# Side-chain swaps in a minibinder against an archaeal sterol carrier protein

The binder covered a mostly helical patch of methionine, leucine, isoleucine and threonine, bordered by charged side chains, on a sterol carrier protein from a Methanomassiliicoccales archaeon. All structures and binding effects were computed with a model rather than measured.

Target sequence, possibly one domain of the protein: MEEKLKFPSEEWFDRYVEELNNSKEYAEAAKDWEGDFLYVITPDKNFDEEYVYYLDLYHGKVRDHYKVESRDAKQAEFMYIGKYENWRKMGEGKLDGMKAILTGKMKLKGNMTKAMRYTKAAAELTKASTRVPTLED

Starting binder: SREDIIEFIEELVDLIREIAEELDAKEAKEIKKLVKKILKKIKKFRAQGDTTEEDFDEFINEVLPDFYAIFEIIQEAAKNQ

Co-folded model of the target and the binder:
């Protein structure tokens, strides 16, 4: 029996990192990647307070990860920002990551030229989230 | 706004052209062809009057495969260096 986890939460991100660190697809696609991220879940009608999570992505693995108090409390090379609803749709496989960027539903801050060279790795970052058992709202 | 999003897409295209200058002639030519397709679709969408949210979503769906094709070329080029 698989217990469902609240998104966002530390338990949810622990499982997300487990899924990512066990992904052969990510390990291959991101084998040369060195760069850390802040995932920023912004409020909407179903989510009251901004939630920020840090991930240190290094050579196809997550080296370190933890909840951060605000997007200003930690500096990272990249920020991946979007409203709660859009994060939920991505984790349910209902919103393509590239389309999310192209429609402005998600925003990536950082060195876009570097990021564009790792789009398969970026796709797996999203796809891994669909494998986390997530509580419905 | 929709126009702000289209301007962002044009900025991405500019970055893609810069990346293409670092690639071999065959890869750069393929990317330039796909960039032309994207720009033509932007021009077509801007020429439409009275567009709906569905029209905009359809426009995004039309350019999305071109972007994925470009990124595939860029990523394969990185593996071969």
């Amino acid at each position: 029996m698989e217990e469902k986890l609240k998104f966002p939460s530390e338990e949810w991100f622990d499982r997300y990192v487990e899924e990512l660190n066990n992904s052969k697809e990510y390990a291959e696609a991101a084998k040369d990647w060195e760069g850390d991220f802040l995932y920023v879940i912004t409020p909407d009608k179903n989510f009251d307070e901004e939630y920020v999570y840090y991930l240190d992505l290094y050579h196809g693995k997550v080296r370190d990860h933890y909840k951060v108090e605000s997007r200003d409390a930690k500096q990272a090379e990249f920020m991946y920002i979007g409203k709660y609803e859009n994060w939920r749709k991505m984790g349910e496989g209902k919103l393509d990551g590239m389309k999310a960027i192209l429609t402005g539903k998600m925003k990536l801050k950082g060195n876009m030229t570097k990021a564009m060279r790792y789009t398969k790795a970026a796709a797996e970052l999203t796809k891994a989230s669909t494998r986390v058992p997530t509580l419905e709202d | 706004s929709r126009e702000d999003i289209i301007e962002f897409i044009e900025e991405l295209v500019d970055l893609i052209r810069e990346i293409a200058e670092e690639l071999d002639a065959k890869e750069a030519k393929e990317i330039k062809k796909l960039v032309k397709k994207i720009l033509k679709k932007i021009k077509k969408f801007r020429a439409q009057g009275d567009t709906t949210e569905e029209d905009f979503d359809e426009f995004i769906n039309e350019v999305l495969p071109d972007f994925y094709a470009i990124f595939e070329i860029i990523q394969e080029a990185a593996k071969n260096q």

The 81-residue binder faced the target with helices 1 and 3. Each trial modified the baseline, meaning the best design so far, and was compared with it. Residues numbered 96 and above are the target's; the rest are the binder's unless stated.

## Trial 1: threonine in place of Leu15, valine in place of Ile19, serine in place of Gln75

On helix 1, Leu15 touched Met112 and Met116, and Ile19 touched Thr113 and Met116. On helix 3, Gln75 hydrogen-bonded to the backbone of Thr119 and Lys120.

The swaps were expected to enhance affinity and were kept. Thr15 and Val19 both met Thr113 and Met116, Ser75 only grazed Arg117 and Lys120, and Ile74 gained contact with Met116. Smaller side chains may have let the helices settle closer.

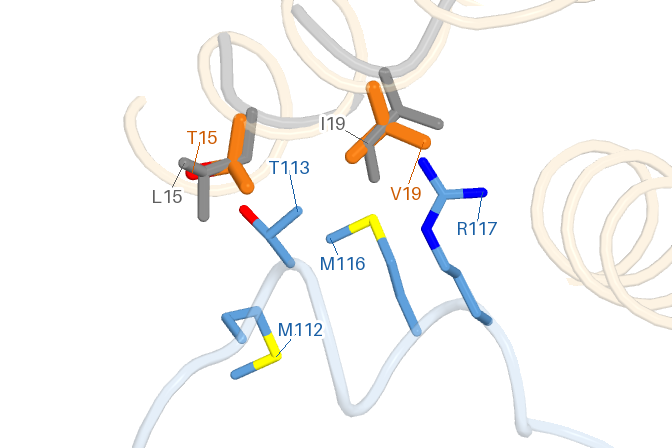
Valine in place of Ile19 and threonine in place of Leu15 near Met112, Thr113 and Met116, with old side chains gray, new ones orange and target residues blue. Throughout, dashed lines are the polar contacts of just the one model drawn; the discussion ignores those that don't recur across predictions.

## Trial 2: alanine in place of Ile5, leucine in place of Thr15, aspartate in place of Glu58, lysine in place of Tyr68

Ile5 rested on Thr103, Thr15 met Thr113 and Met116, and Glu58 had no lasting contact. Tyr68, on helix 3, hydrogen-bonded to Asp96 and leaned on Met98.

The predicted effect was positive, and all four carried forward. Lys68 formed a salt bridge with Asp96 while still touching Met98, plausibly suiting its charged tip and hydrocarbon stem. Ala5 kept Thr103, which Phe56 now also reached, and Leu15 and Phe8 met Met112. No swap could be credited alone.

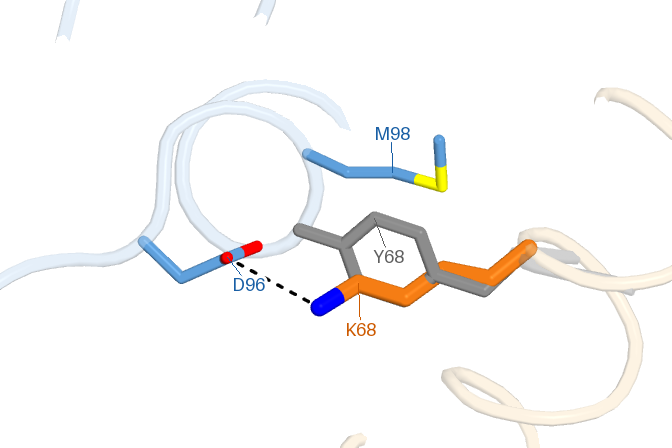
Lysine in place of Tyr68, beside Asp96 and Met98.

## Trial 3: glutamine in place of Glu22, leucine in place of Ile60, glutamine in place of Phe71

Glu22, on helix 1, paired with Arg117. On helix 3, Ile60 lay against Lys99, Leu102 and Thr103, and Phe71 against Met98, Met116 and Thr119.

This set was expected to reduce affinity sharply. The binder could not be placed reliably, leaving its new contacts unknown. Putting a polar amide where a ring had touched two methionines was one plausible cause.

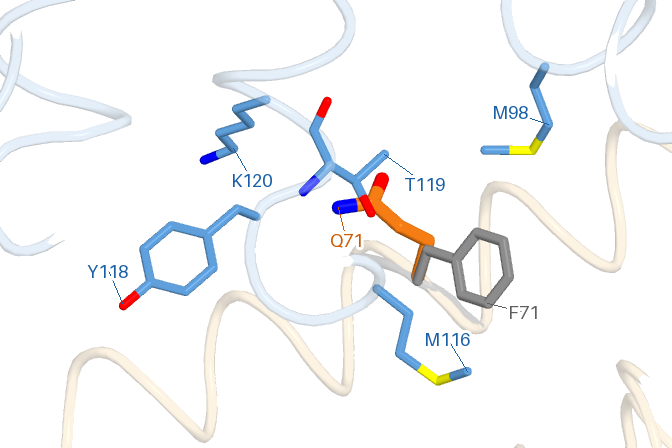
Glutamine in place of Phe71, overlaid on the earlier pose near Met98, Met116 and Thr119.

## Trial 4: glutamate in place of Arg17, glutamine in place of Glu62, aspartate in place of Glu76

Only Glu76, late in helix 3, engaged the target, through a salt bridge with Lys120.

A positive predicted effect made this the baseline. Asp76 kept the bridge, and Lys79 no longer sat near Lys120. Reduced repulsion may have helped, although that pairing reappeared in later models.

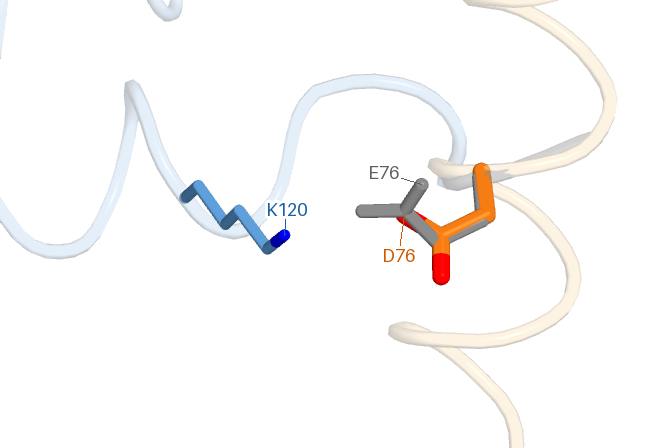
Aspartate in place of Glu76, beside Lys120.

## Trial 5: leucine in place of Ile9, alanine in place of Asp57, tryptophan in place of Asn61

Ile9, on helix 1, touched Leu102. From helix 3, Asp57 held Lys99 by a salt bridge and Asn61 by a hydrogen bond.

The predicted effect was strongly negative, and no trustworthy bound arrangement emerged. Stripping Lys99 of both polar partners may have been responsible, as may tryptophan's bulk.

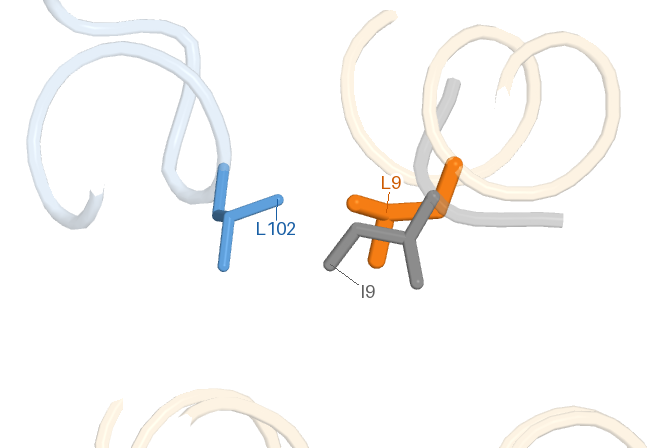
Leucine in place of Ile9, beside Leu102.

## Trial 6: alanine in place of Glu22, methionine in place of Phe67, alanine in place of Ser75

Glu22 paired with Arg117, whose backbone hydrogen-bonded to Ser75 in this baseline. Phe67, on helix 3, rested on Leu102.

Modelled affinity fell steeply. Both polar links to Arg117 vanished, and although Met67 still reached Leu102, Ile9 no longer did. Lys79 also neared Lys120 again. Lost polar bonds and looser packing could each have contributed.

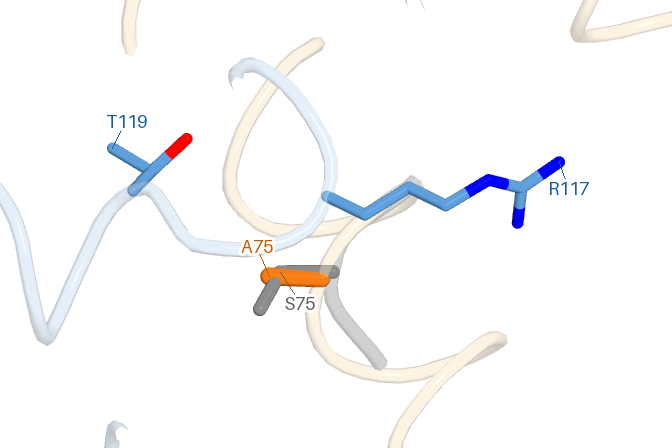
Alanine in place of Ser75, near Arg117 and Thr119.

## Trial 7: glutamine in place of Ser75

This swap restored the original residue where serine had bonded to the Arg117 backbone.

It was expected to reduce affinity greatly. Gln75 touched Arg117 and hydrogen-bonded to Thr119 and the Lys120 backbone, but Ile16 and Ile74 both lost Met116. The longer side chain probably propped the binder away from that methionine, costing more than its bonds returned.

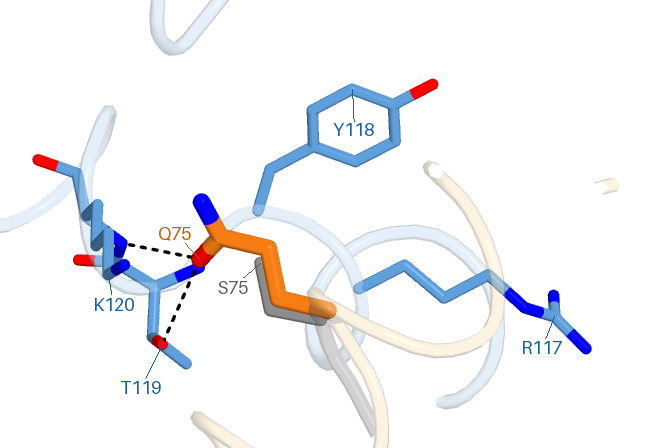
Glutamine in place of Ser75, near Arg117, Thr119 and Lys120.

## Trial 8: glutamine in place of Glu22, glutamine in place of Ile60, leucine in place of Glu72

Glu22 bridged to Arg117, Ile60 contacted Lys99, Leu102 and Thr103, and Glu72 brushed Lys120.

The predicted effect was severely negative, with no dependable placement of the binder. A polar residue at position 60 may have suited Leu102 poorly. Trial 3 had also altered positions 22 and 60, but neither trial separated them.

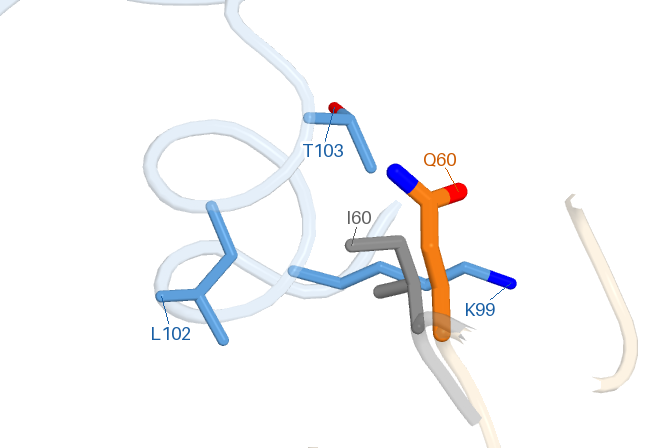
Glutamine in place of Ile60, near Lys99, Leu102 and Thr103.

## Trial 9: tyrosine in place of Phe8, glutamate in place of Leu15, valine in place of Ile16

Along helix 1, Phe8 touched Ile101 and Met112, Leu15 touched Met112 and Thr113, and Ile16 touched Met116.

Together these were expected to reduce affinity. Tyr8 kept only Ile101, Glu15 kept only Met112, and Val16 stayed on Met116. Added polarity probably made a poorer cover for this greasy surface.

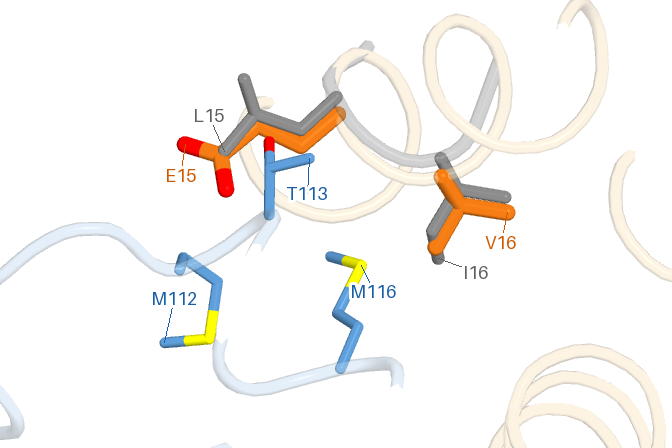
Glutamate in place of Leu15 and valine in place of Ile16, near Met112, Thr113 and Met116.

## Trial 10: glycine in place of Lys41

Lys41 sat on helix 2 without a persistent target contact.

The predicted effect was positive, so glycine joined the baseline. It made no lasting contact either, and the interface did not explain the gain, especially as glycine usually destabilizes helices.

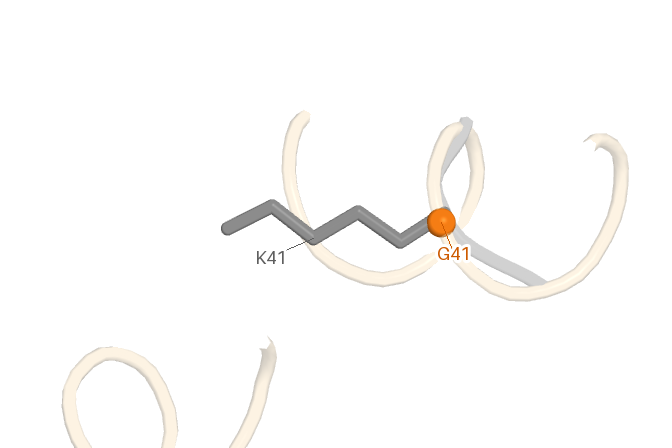
Glycine in place of Lys41, with no target residue nearby.

## Trial 11: arginine in place of Ala28

Ala28, also on helix 2, lay outside the interface.

The swap was expected to reduce affinity substantially. Arg28 found no target partner, though Glu72 gained a salt bridge with Lys120. The bulky side chain may have disturbed the binder's own packing.

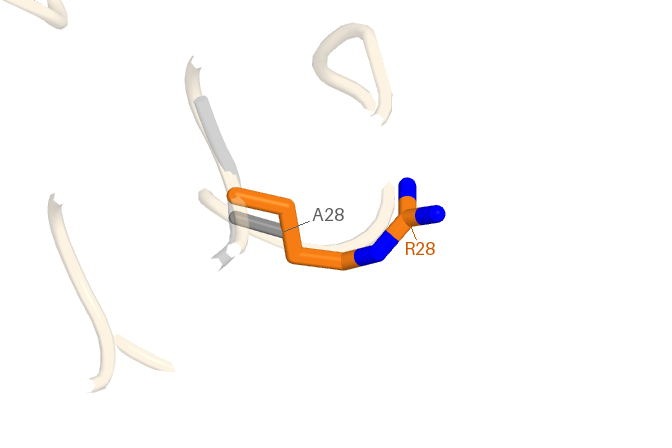
Arginine in place of the binder's Ala28, away from the target.

## Trial 12: aspartate in place of Glu11, aspartate in place of Glu53, glutamate in place of Asp55

None of these acids on helices 1 and 3 consistently touched the target.

Although charge was conserved, the predicted effect was strongly negative. The replacements stayed off the target and Glu72 again bridged to Lys120, leaving the loss unexplained.

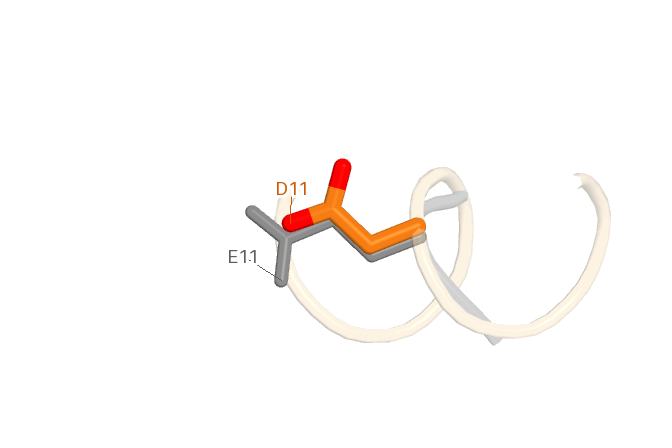
Aspartate in place of Glu11, with no target residue in range.

## Trial 13: valine in place of Ile6, lysine in place of Glu21, valine in place of Ile31

These residues on helices 1 and 2 had no regular target partners.

Predicted affinity was essentially unchanged, and the baseline stood. The new residues likewise stayed clear of the interface.

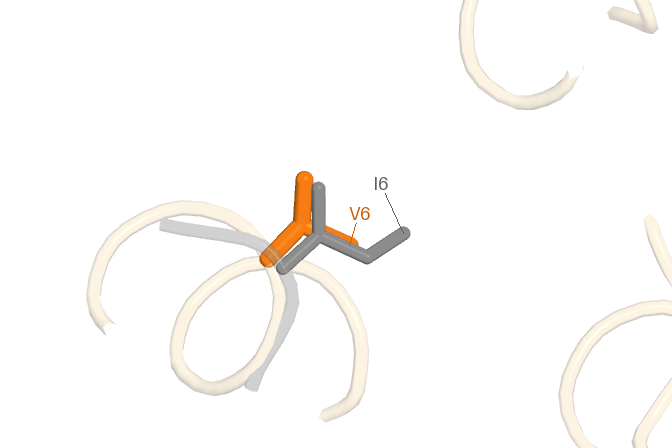
Valine in place of Ile6, with no target residue close by.

## Trial 14: glutamate in place of Ala5, proline in place of Glu22 and Asp76, phenylalanine in place of Gln81

Ala5 touched Thr103, Glu22 paired with Arg117, and Asp76 with Lys120. The terminal Gln81 had no stable partner.

The predicted effect was about neutral, and the swaps were not kept. Glu5 still touched Thr103, but both salt bridges disappeared and Ile9 lost Leu102. Those bridges were apparently dispensable, unless another swap compensated.

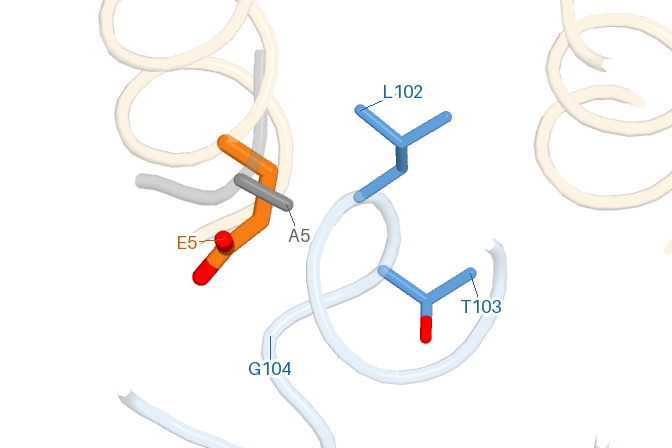
Glutamate in place of Ala5, near Leu102, Thr103 and Gly104.

## Trial 15: glutamate in place of Lys79

Lys79, at the end of helix 3, sat near the similarly charged Lys120.

Reversing its charge was expected to reduce affinity. Glu79 formed a salt bridge with Lys120, but Ala78 lost contact with Arg117. An exposed ion pair may have been worth less than that packing.

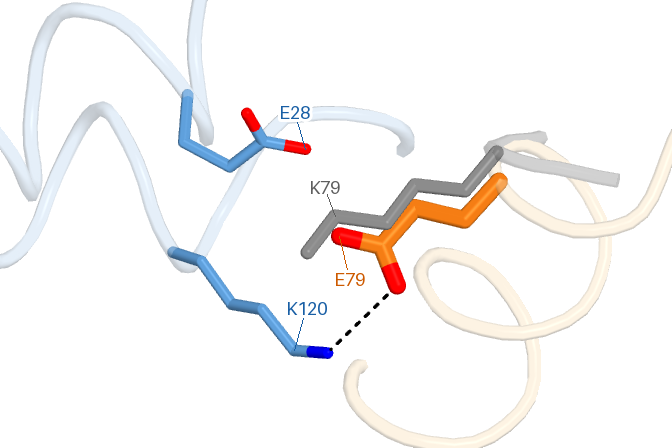
Glutamate in place of Lys79, with the target's Glu28 and Lys120.

## Trial 16: valine in place of Phe67

The ring of Phe67 lay against Leu102.

A large negative effect was predicted. Val67 touched both Met98 and Leu102, and Glu72 bridged to Lys120, but Ile60 lost Leu102. The ring may have supported the surrounding packing in a way that neither valine nor the earlier methionine could.

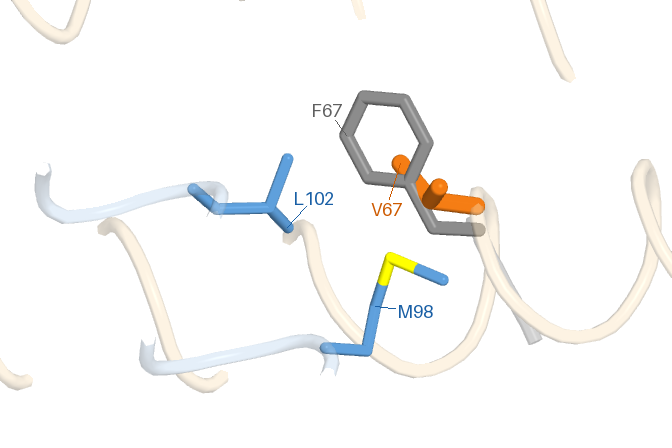
Valine in place of Phe67, beside Met98 and Leu102.

## The resulting design

The best design came from trial 10, with predicted binding far better than at the start. It carried Ala5, Glu17, Val19, Gly41, Asp58, Gln62, Lys68, Ser75 and Asp76, with Leu15 restored.

Final binder: SREDAIEFIEELVDLIEEVAEELDAKEAKEIKKLVKKILKGIKKFRAQGDTTEEDFDDFINQVLPDFKAIFEIISDAAKNQ

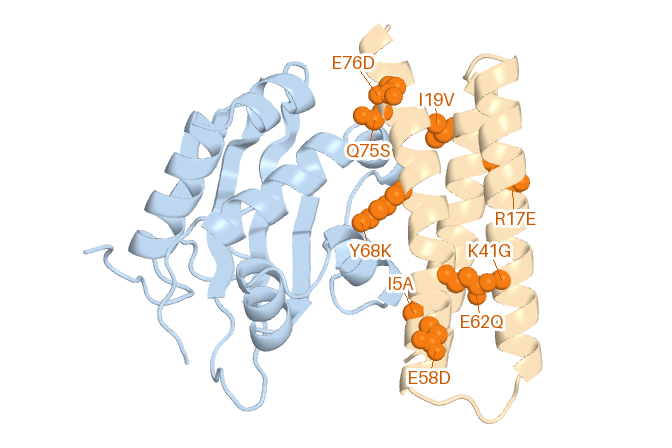
The final complex, with the target pale blue, the binder pale orange and changed side chains as orange spheres.

## What this target wanted from a binder

The predictions favored a continuous hydrophobic face. Phe8, Leu12, Leu15, Ile16 and Val19 covered Met112 and Met116, while Ile60, Leu64, Phe67, Phe71 and Ile74 spanned Leu102, Met98 and Met116. Single swaps gave the clearest interface preferences: phenylalanine over valine at 67, and small serine over glutamine at 75. At the rim, favored designs offered Asp57 and Asn61 to Lys99, and Lys68 to Asp96, though these were tested only in combinations.

The predictions argued against polar residues within the hydrophobic face, and against trading packing for extra bonds around Lys120, where added salt bridges never accompanied a gain. They also favored checking swaps outside the interface, since even conservative ones sometimes sharply lowered modelled affinity.